The starting design is a nanobody (VHH) of 124 residues, modelled against a lipoic acid-binding regulatory protein from Thermodesulfobacteriota. It lies across the target's strands and an adjoining helix, using its framework as well as its CDR loops. The structures and outcomes described here all come from computation, and none has been checked by experiment.

The target, which may be one domain of the protein, has this sequence: MTDSSADNSTGTPCRPEINYPCIWEYRVIGTDRQRLTEIIMSACEPAVPTIRDGNRSSQGRYCSVNATVEVSSEDMRLAIFARISNNPEIKLVI

The starting nanobody has this sequence: EVQLVESGGGLVQPGGSLRLSCAASGRIDNINSMGWYRQAPGKGRELVAGIRVVDDFAGYADSVKGRFTISRDNAKNTLYLQMNSLRPEDTAVYYCAFYVKRPPGPRPPATLYWGQGTLVTVSS

Here is the predicted structure of the unmutated complex.
Amino acid sequence: MTDSSADNSTGTPCRPEINYPCIWEYRVIGTDRQRLTEIIMSACEPAVPTIRDGNRSSQGRYCSVNATVEVSSEDMRLAIFARISNNPEIKLVI
Amino acid sequence: EVQLVESGGGLVQPGGSLRLSCAASGRIDNINSMGWYRQAPGKGRELVAGIRVVDDFAGYADSVKGRFTISRDNAKNTLYLQMNSLRPEDTAVYYCAFYVKRPPGPRPPATLYWGQGTLVTVSS
Repeated sequence: MTDSSADNSTGTPCRPEINYPCIWEYRVIGTDRQRLTEIIMSACEPAVPTIRDGNRSSQGRYCSVNATVEVSSEDMRLAIFARISNNPEIKLVI
Repeated sequence: EVQLVESGGGLVQPGGSLRLSCAASGRIDNINSMGWYRQAPGKGRELVAGIRVVDDFAGYADSVKGRFTISRDNAKNTLYLQMNSLRPEDTAVYYCAFYVKRPPGPRPPATLYWGQGTLVTVSS
């Protein structure tokens, strides 16, 4: 039998829920824009990210690249993060 | 389990400042990086800032660079976001996240600890 009794769905809000699949954005910081793009493309395979150049630092030493890609799961999202972040040419990925 | 708790949100006028804090309810070892994200009503999650734990190298979304500063307290694994020159478009629920790096293996830095969020409203 259905238990459709009204409940006061008043539960306390919890941490944000990420619903997959979704479009996820990475910001990747390093010194060579072309290399950043290549590393990101490789990390996302077989998915194909959309790449956009970011601003350079005020001193011009660092550059950033933004990448958006559809991720099908948390595992995929974090695997891409790890592949990028583990490359020694990468200063930081956000 | 361990939870992250954000605080410091509130209502502020454009041009104002707020300082957000994020503290863990327990000990988390092997934190690789920490970050702030935000989500405006009806929109997806947006990057704000990140910090690398090994050397505190910080990175920012272009929309906040020069106005926001991320920092942390090594002893307490507490993360901060100083927000200056606030604009109405900064209005959002702000979340912190800690990423734990695993030893070599198939597991990504998937231990993503999220906070419950703290609301920042920038409005005259």

Residues are numbered sequentially along each chain, without an antibody numbering scheme. In the binder's framework, R45 and L47 rest on the target strand running from W24 to R27, while Y95 and W114 meet target P16. Target R27 takes a backbone hydrogen bond from binder Y60 and a salt bridge from binder D62. In CDR2, R52, D55 and F57 gather around target K91. In CDR3, Y99, K101 and P109 reach the target helix at L78, N86 and A82, respectively. Each variant changes the binder alone and is compared with the current lead, the best design up to that point.

The first variant carries L112D in CDR3, and it outperforms the starting design in silico. The leucine only grazes target E74 and R77. The aspartate forms a salt bridge with R77 and lies against target L78, although it also comes near the like charge of E74. Elsewhere, binder L47 loses contact with target Y26. The ion pair probably outweighs these costs by putting a loosely engaged position to use. This variant becomes the current lead.

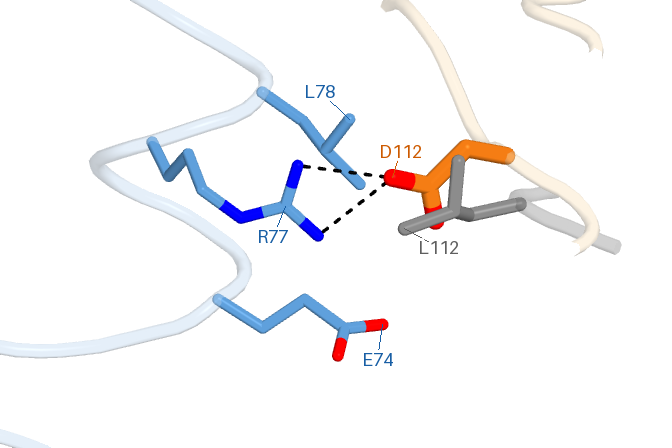
L112D is shown beside target E74, R77 and L78, with the old side chain gray, the new one orange and the target's residues blue. The close-ups each come from a single predicted structure, whose polar contacts are dashed; a bond that most other predictions lack is treated as absent in the text.

S33F, in CDR1, scores far below the current lead. The serine sits at the edge of a hydrophobic patch formed by target F81, L92 and V93. The phenylalanine presses on these residues and on target I94, and binder D112 gains a salt bridge with target R15. The added contacts do not explain the result. One possibility is that the rigid ring is too large to fit without strain, so S33 stays.

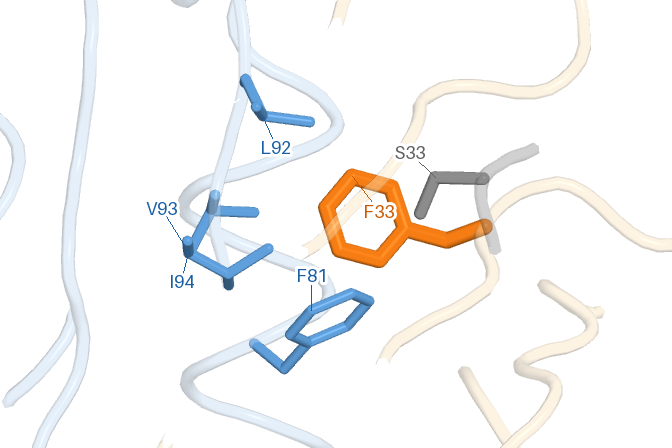
S33F is shown with target F81, L92, V93 and I94.

For G50I, in CDR2, the predicted effect is strongly negative. The glycine lies just within reach of target L92 and I94. With isoleucine, the complex has no reliably predicted arrangement, so no new contacts can be described. A branched side chain may demand space that the interface does not have, and the change is dropped.

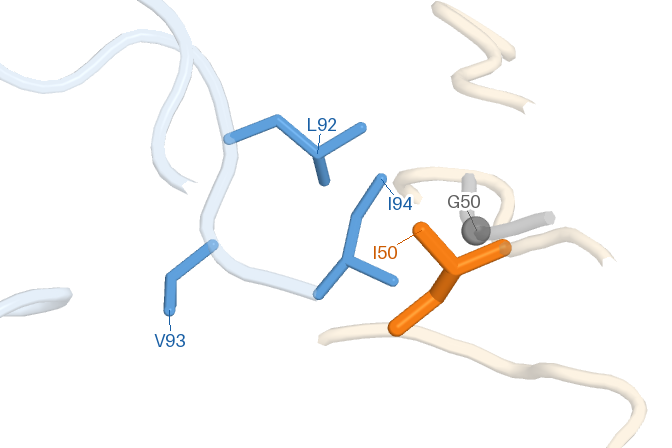
G50I appears alongside target L92, V93 and I94.

A variant combining F57T in CDR2 with A110D in CDR3 underperforms by a wide margin in silico. Binder F57 nestles among target I29, Y62, K91 and L92, whereas the smaller threonine retains only K91. At position 110, aspartate skims target L78 and A82 just as alanine does. The lost aromatic packing is the more visible explanation, but the pair does not separate the effects of its changes. Neither is kept.

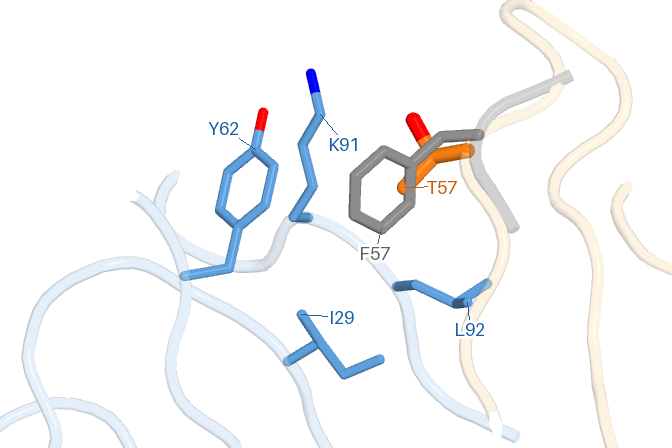
F57T is drawn with target I29, Y62, K91 and L92.

The CDR2 pair G50Y and I51V is inferior by the score. The tyrosine reaches target R27, I29, L92 and I94, while the valine gives up the isoleucine's faint contact with L92. The surrounding interface shifts: binder R52, Y99 and A110 pick up target L92, I94 and F81, respectively, but binder L47 leaves I94, Y99 leaves target L78, and D62 loses its salt bridge to R27. The new packing may come at the expense of better-placed interactions, though neither change can be blamed alone. The pair is set aside.

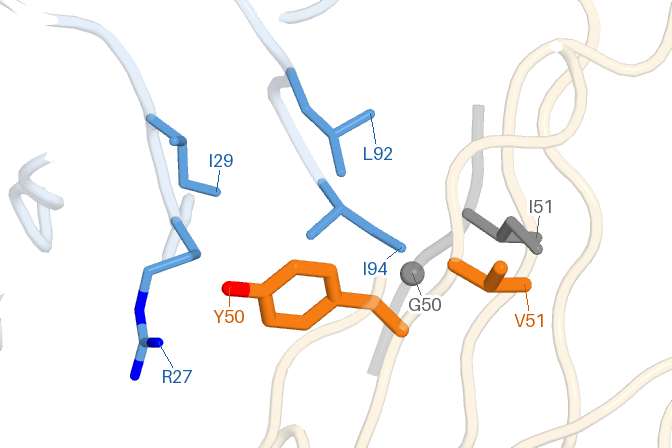
G50Y and I51V are shown near target R27, I29, L92 and I94.

P108R, in CDR3, scores about level with the current lead. The proline brushes target D75, and the arginine makes no lasting contact with the target. An acidic neighbour does not guarantee a salt bridge, since a long, flexible side chain can remain in solvent. The lead is unchanged.

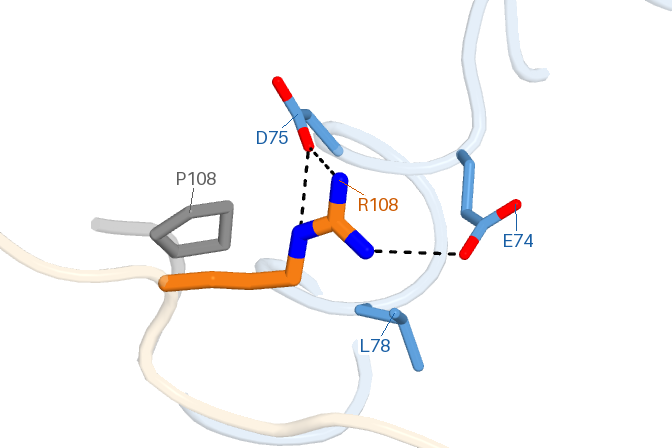
P108R is shown with target E74, D75 and L78.

G50N is predicted to diminish binding sharply. In place of the glycine's light contact with target L92 and I94, there is no dependable model of the bound complex to inspect. Polar asparagine fares as poorly as nonpolar isoleucine, which suggests a problem of space or backbone shape more than of polarity. The lead keeps its glycine.

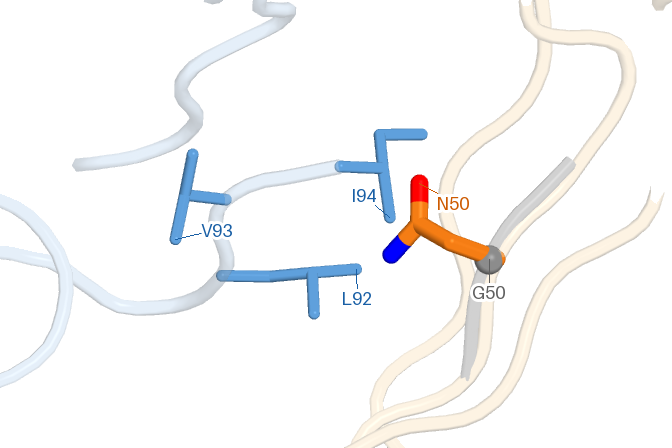
G50N is laid onto the earlier design's pose, beside target L92, V93 and I94.

With G50L, the design falls far below the current lead in silico. The leucine lies against target R27, L92 and I94, and binder R52, Y99 and A110 gain the same partners as in the variant containing G50Y. The contacts alone do not account for the decline. A side chain here may force its surroundings into a less favorable fit, even when its chemistry matches the hydrophobic surface opposite. The change is not retained.

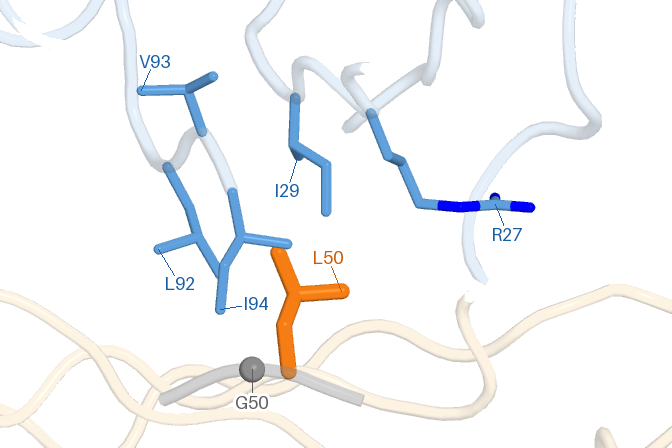
G50L is drawn among target R27, I29, L92, V93 and I94.

Together, the CDR3 changes P108A and A110Y are predicted to boost binding. Alanine 110 hardly reaches target L78 and A82, but the tyrosine lies on target F81 and A82 and hydrogen-bonds to S85 and N86 on the same helix. Binder N32 also gains a hydrogen bond to S85. The new A108 has no steady partner, losing the proline's slight touch on target D75. Tyrosine seems well suited to a helix face that offers a nonpolar patch next to polar side chains, although removing the proline could also help the loop settle. Both changes enter the current lead.

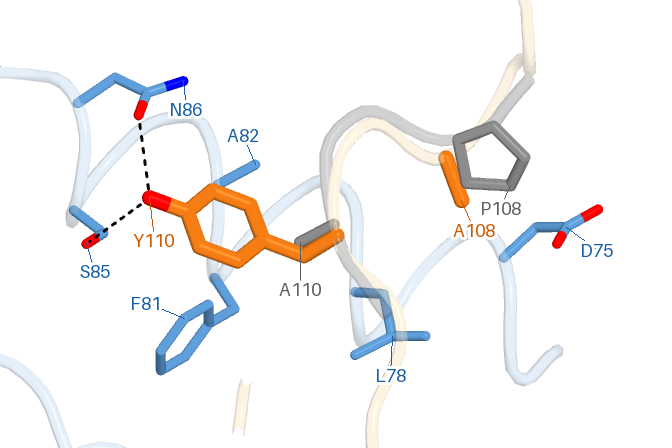
A110Y and P108A are shown with target D75, L78, F81, A82, S85 and N86.

D55E in CDR2, made together with Y99N in CDR3, has a negative predicted effect. Glutamate keeps the aspartate's charge but loses its salt bridge to target K91, a reminder that ion pairs depend on side-chain length too. In the current lead, Y99 contacts target L78 and F81, and asparagine keeps only F81. Binder R52 also draws away from the K91 side chain, and Y110 loses its hydrogen bond to target S85. Either change could be responsible, and both are discarded.

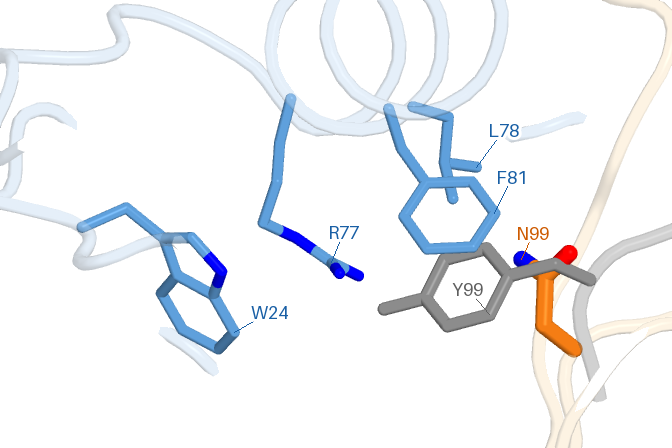
Y99N appears with target W24, R77, L78 and F81.

The CDR3 change Y113D scores below the current lead. Neither residue has a steady contact with the target, so the interface offers no direct explanation. The tyrosine may support the binder's own loop, or a further negative charge next to binder D112 may be unfavorable. Y113 remains.

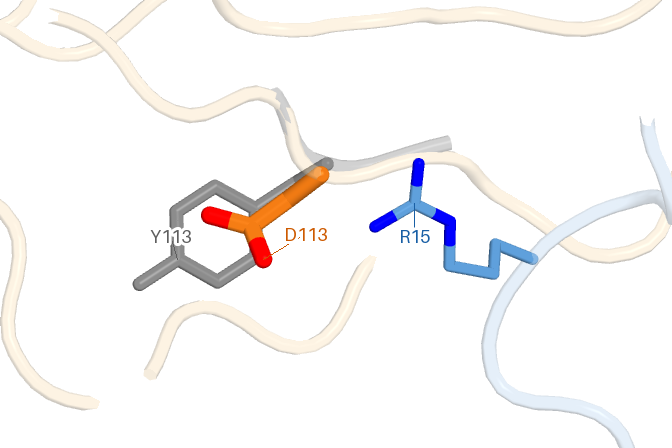
Y113D is shown with target R15.

R52Y, in CDR2, makes little difference to the score. The arginine hydrogen-bonds to the backbone of target K91 and rests against that residue, at the price of bringing positive charges together. The tyrosine only skirts target K91 and L92, giving up both the bond and the repulsion. Elsewhere, binder Y37 meets target W24, Y110 settles against target S85, and D112 gains a backbone hydrogen bond to target R15. Gains and losses appear to cancel, and the lead keeps R52.

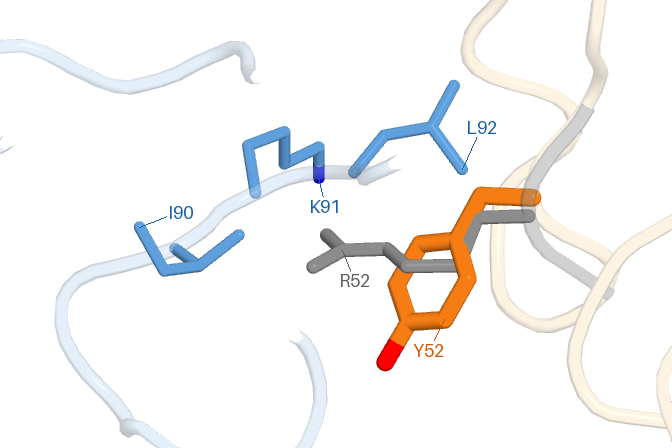
R52Y is drawn beside target I90, K91 and L92.

S33V, in CDR1, is superior by the score. Where serine makes only marginal contact, valine fits against target F81 and L92. Binder Y37 and W114 gain contacts with target W24 and I18, respectively, while Y110 loses its hydrogen bond to target N86. Set beside the phenylalanine result, this suggests that the patch accepts a compact hydrophobic group but has too little room for a ring. V33 joins the current lead.

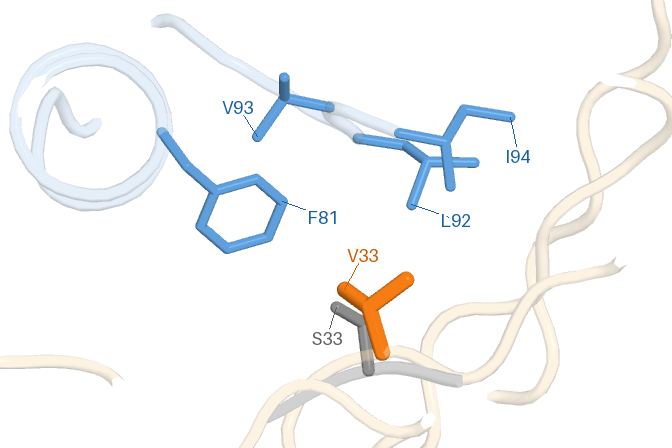
S33V is shown with target F81, L92, V93 and I94.

At the neighbouring position, N32I is roughly neutral in silico. The asparagine now only brushes target S85, and isoleucine leans on target F81 instead. Binder Y110 switches its hydrogen bond from S85 to target N86, D62 gains one to target N55, and P109 leaves target A82. These shifts look like an exchange of comparable interactions, and the change is not carried forward.

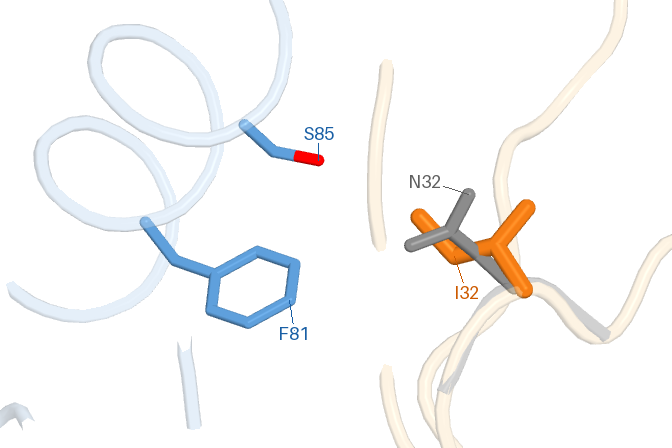
N32I appears next to target F81 and S85.

Y99F, in CDR3, underperforms the current lead in silico. Both rings rest on target L78 and F81, so the contacts leave the difference unexplained. The change removes only a hydroxyl group, which may interact with water or help organize the binder itself. The tyrosine is retained.

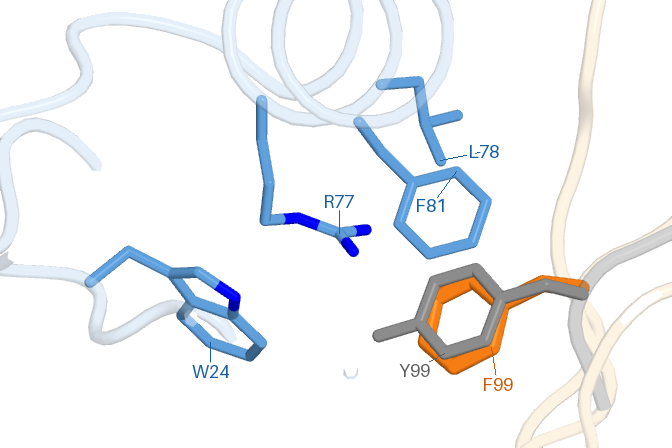
Y99F is drawn with target W24, R77, L78 and F81.

For P103G, also in CDR3, the predicted effect is positive. Neither proline nor glycine makes steady contact with the target. Farther along the loop, however, binder P106 and A108 gain backbone hydrogen bonds to target N86, while P109 loses its contact with target A82. Proline restricts the backbone and glycine frees it, so the change plausibly lets the loop turn toward the helix in a new way. G103 is taken into the current lead.

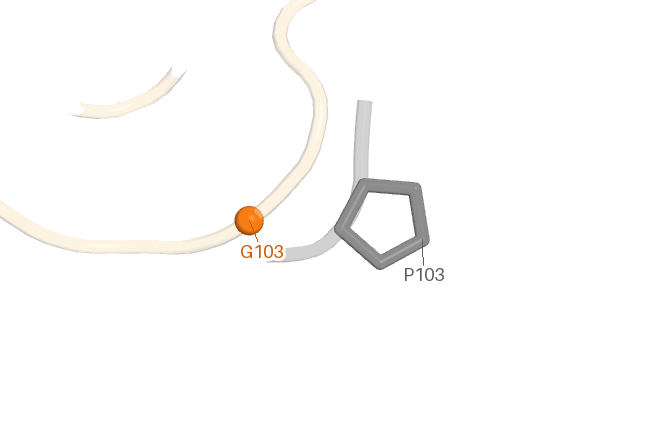
P103G is shown with no target residue close enough to be drawn.

R52K, in CDR2, leaves the score about where it is. Lysine preserves the hydrogen bond to the backbone of target K91, while shedding both the arginine's packing on that residue and the close approach of like charges. As with tyrosine, a lost attraction may be offset by a lost repulsion. R52 stays in the lead.

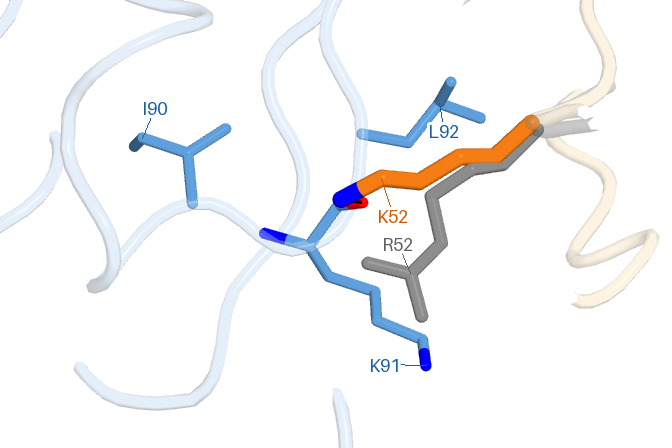
R52K is shown beside target I90, K91 and L92.

G50N, now made in a lead with altered CDR1 and CDR3 loops, scores far below that lead. This time the asparagine can be placed: it lies against target L92 and I94, which glycine only grazes, and hydrogen-bonds to the backbone of target V93. Binder Y37 gains contact with I94, and Y110 recovers its hydrogen bond to target N86. These gains do not explain the outcome, which again suggests that the position needs glycine's small size or backbone freedom. The change is rejected.

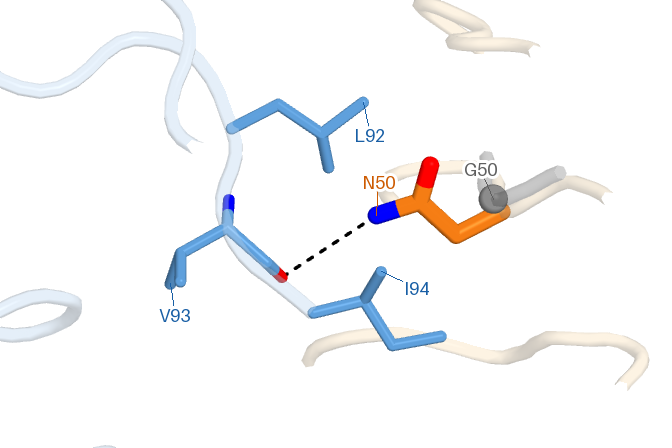
G50N is drawn with target L92, V93 and I94.

The best design overall carries S33V, P103G, P108A, A110Y and L112D. It far outperforms the starting design in silico, and its interface is predicted with confidence.

Its sequence is: EVQLVESGGGLVQPGGSLRLSCAASGRIDNINVMGWYRQAPGKGRELVAGIRVVDDFAGYADSVKGRFTISRDNAKNTLYLQMNSLRPEDTAVYYCAFYVKRGPGPRAPYTDYWGQGTLVTVSS

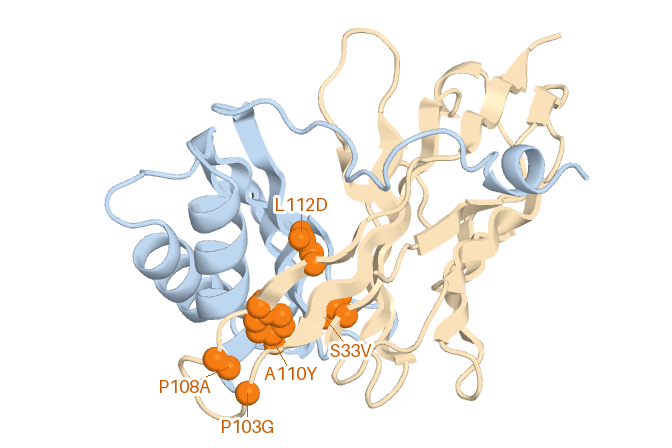
The whole final complex is shown with the target pale blue, the binder pale orange and the side chains that differ from the start as orange spheres.

The predictions favor a binder that covers the target's strands with its framework and CDR2 while fitting CDR3 to the helix. On the strands, binder Y37, R45, L47 and W114 cover the target's W24 to R27 segment, with a backbone hydrogen bond from Y60 and an acidic side chain at 62 holding target R27. An aspartate at binder position 55 pairs with target K91, and an aromatic ring at 57 spans target I29, Y62, K91 and L92, though the evidence for keeping these two comes from paired changes. A compact hydrophobic residue at binder position 33 suits target F81 and L92.

Along the helix, the favored binder has aspartate at 112 to meet target R77 and the nearby loop residue R15, and tyrosine at 99 over target L78 and F81. Tyrosine at 110, introduced together with alanine at 108, offers both a ring and a hydroxyl to target F81, A82 and S85. Glycine at 103 appears to let the loop backbone reach target N86. Binder positions 32 and 52 tolerate the alternatives tried, without clear gain.

The predictions argue against replacing binder G50, placing a bulky ring at 33, removing the hydroxyl of Y99 or putting aspartate at 113. Above all, they discourage adding bulk merely to touch more of the target around L92 and I94, where the favored binder residues are a modest valine at 33 and a glycine at 50.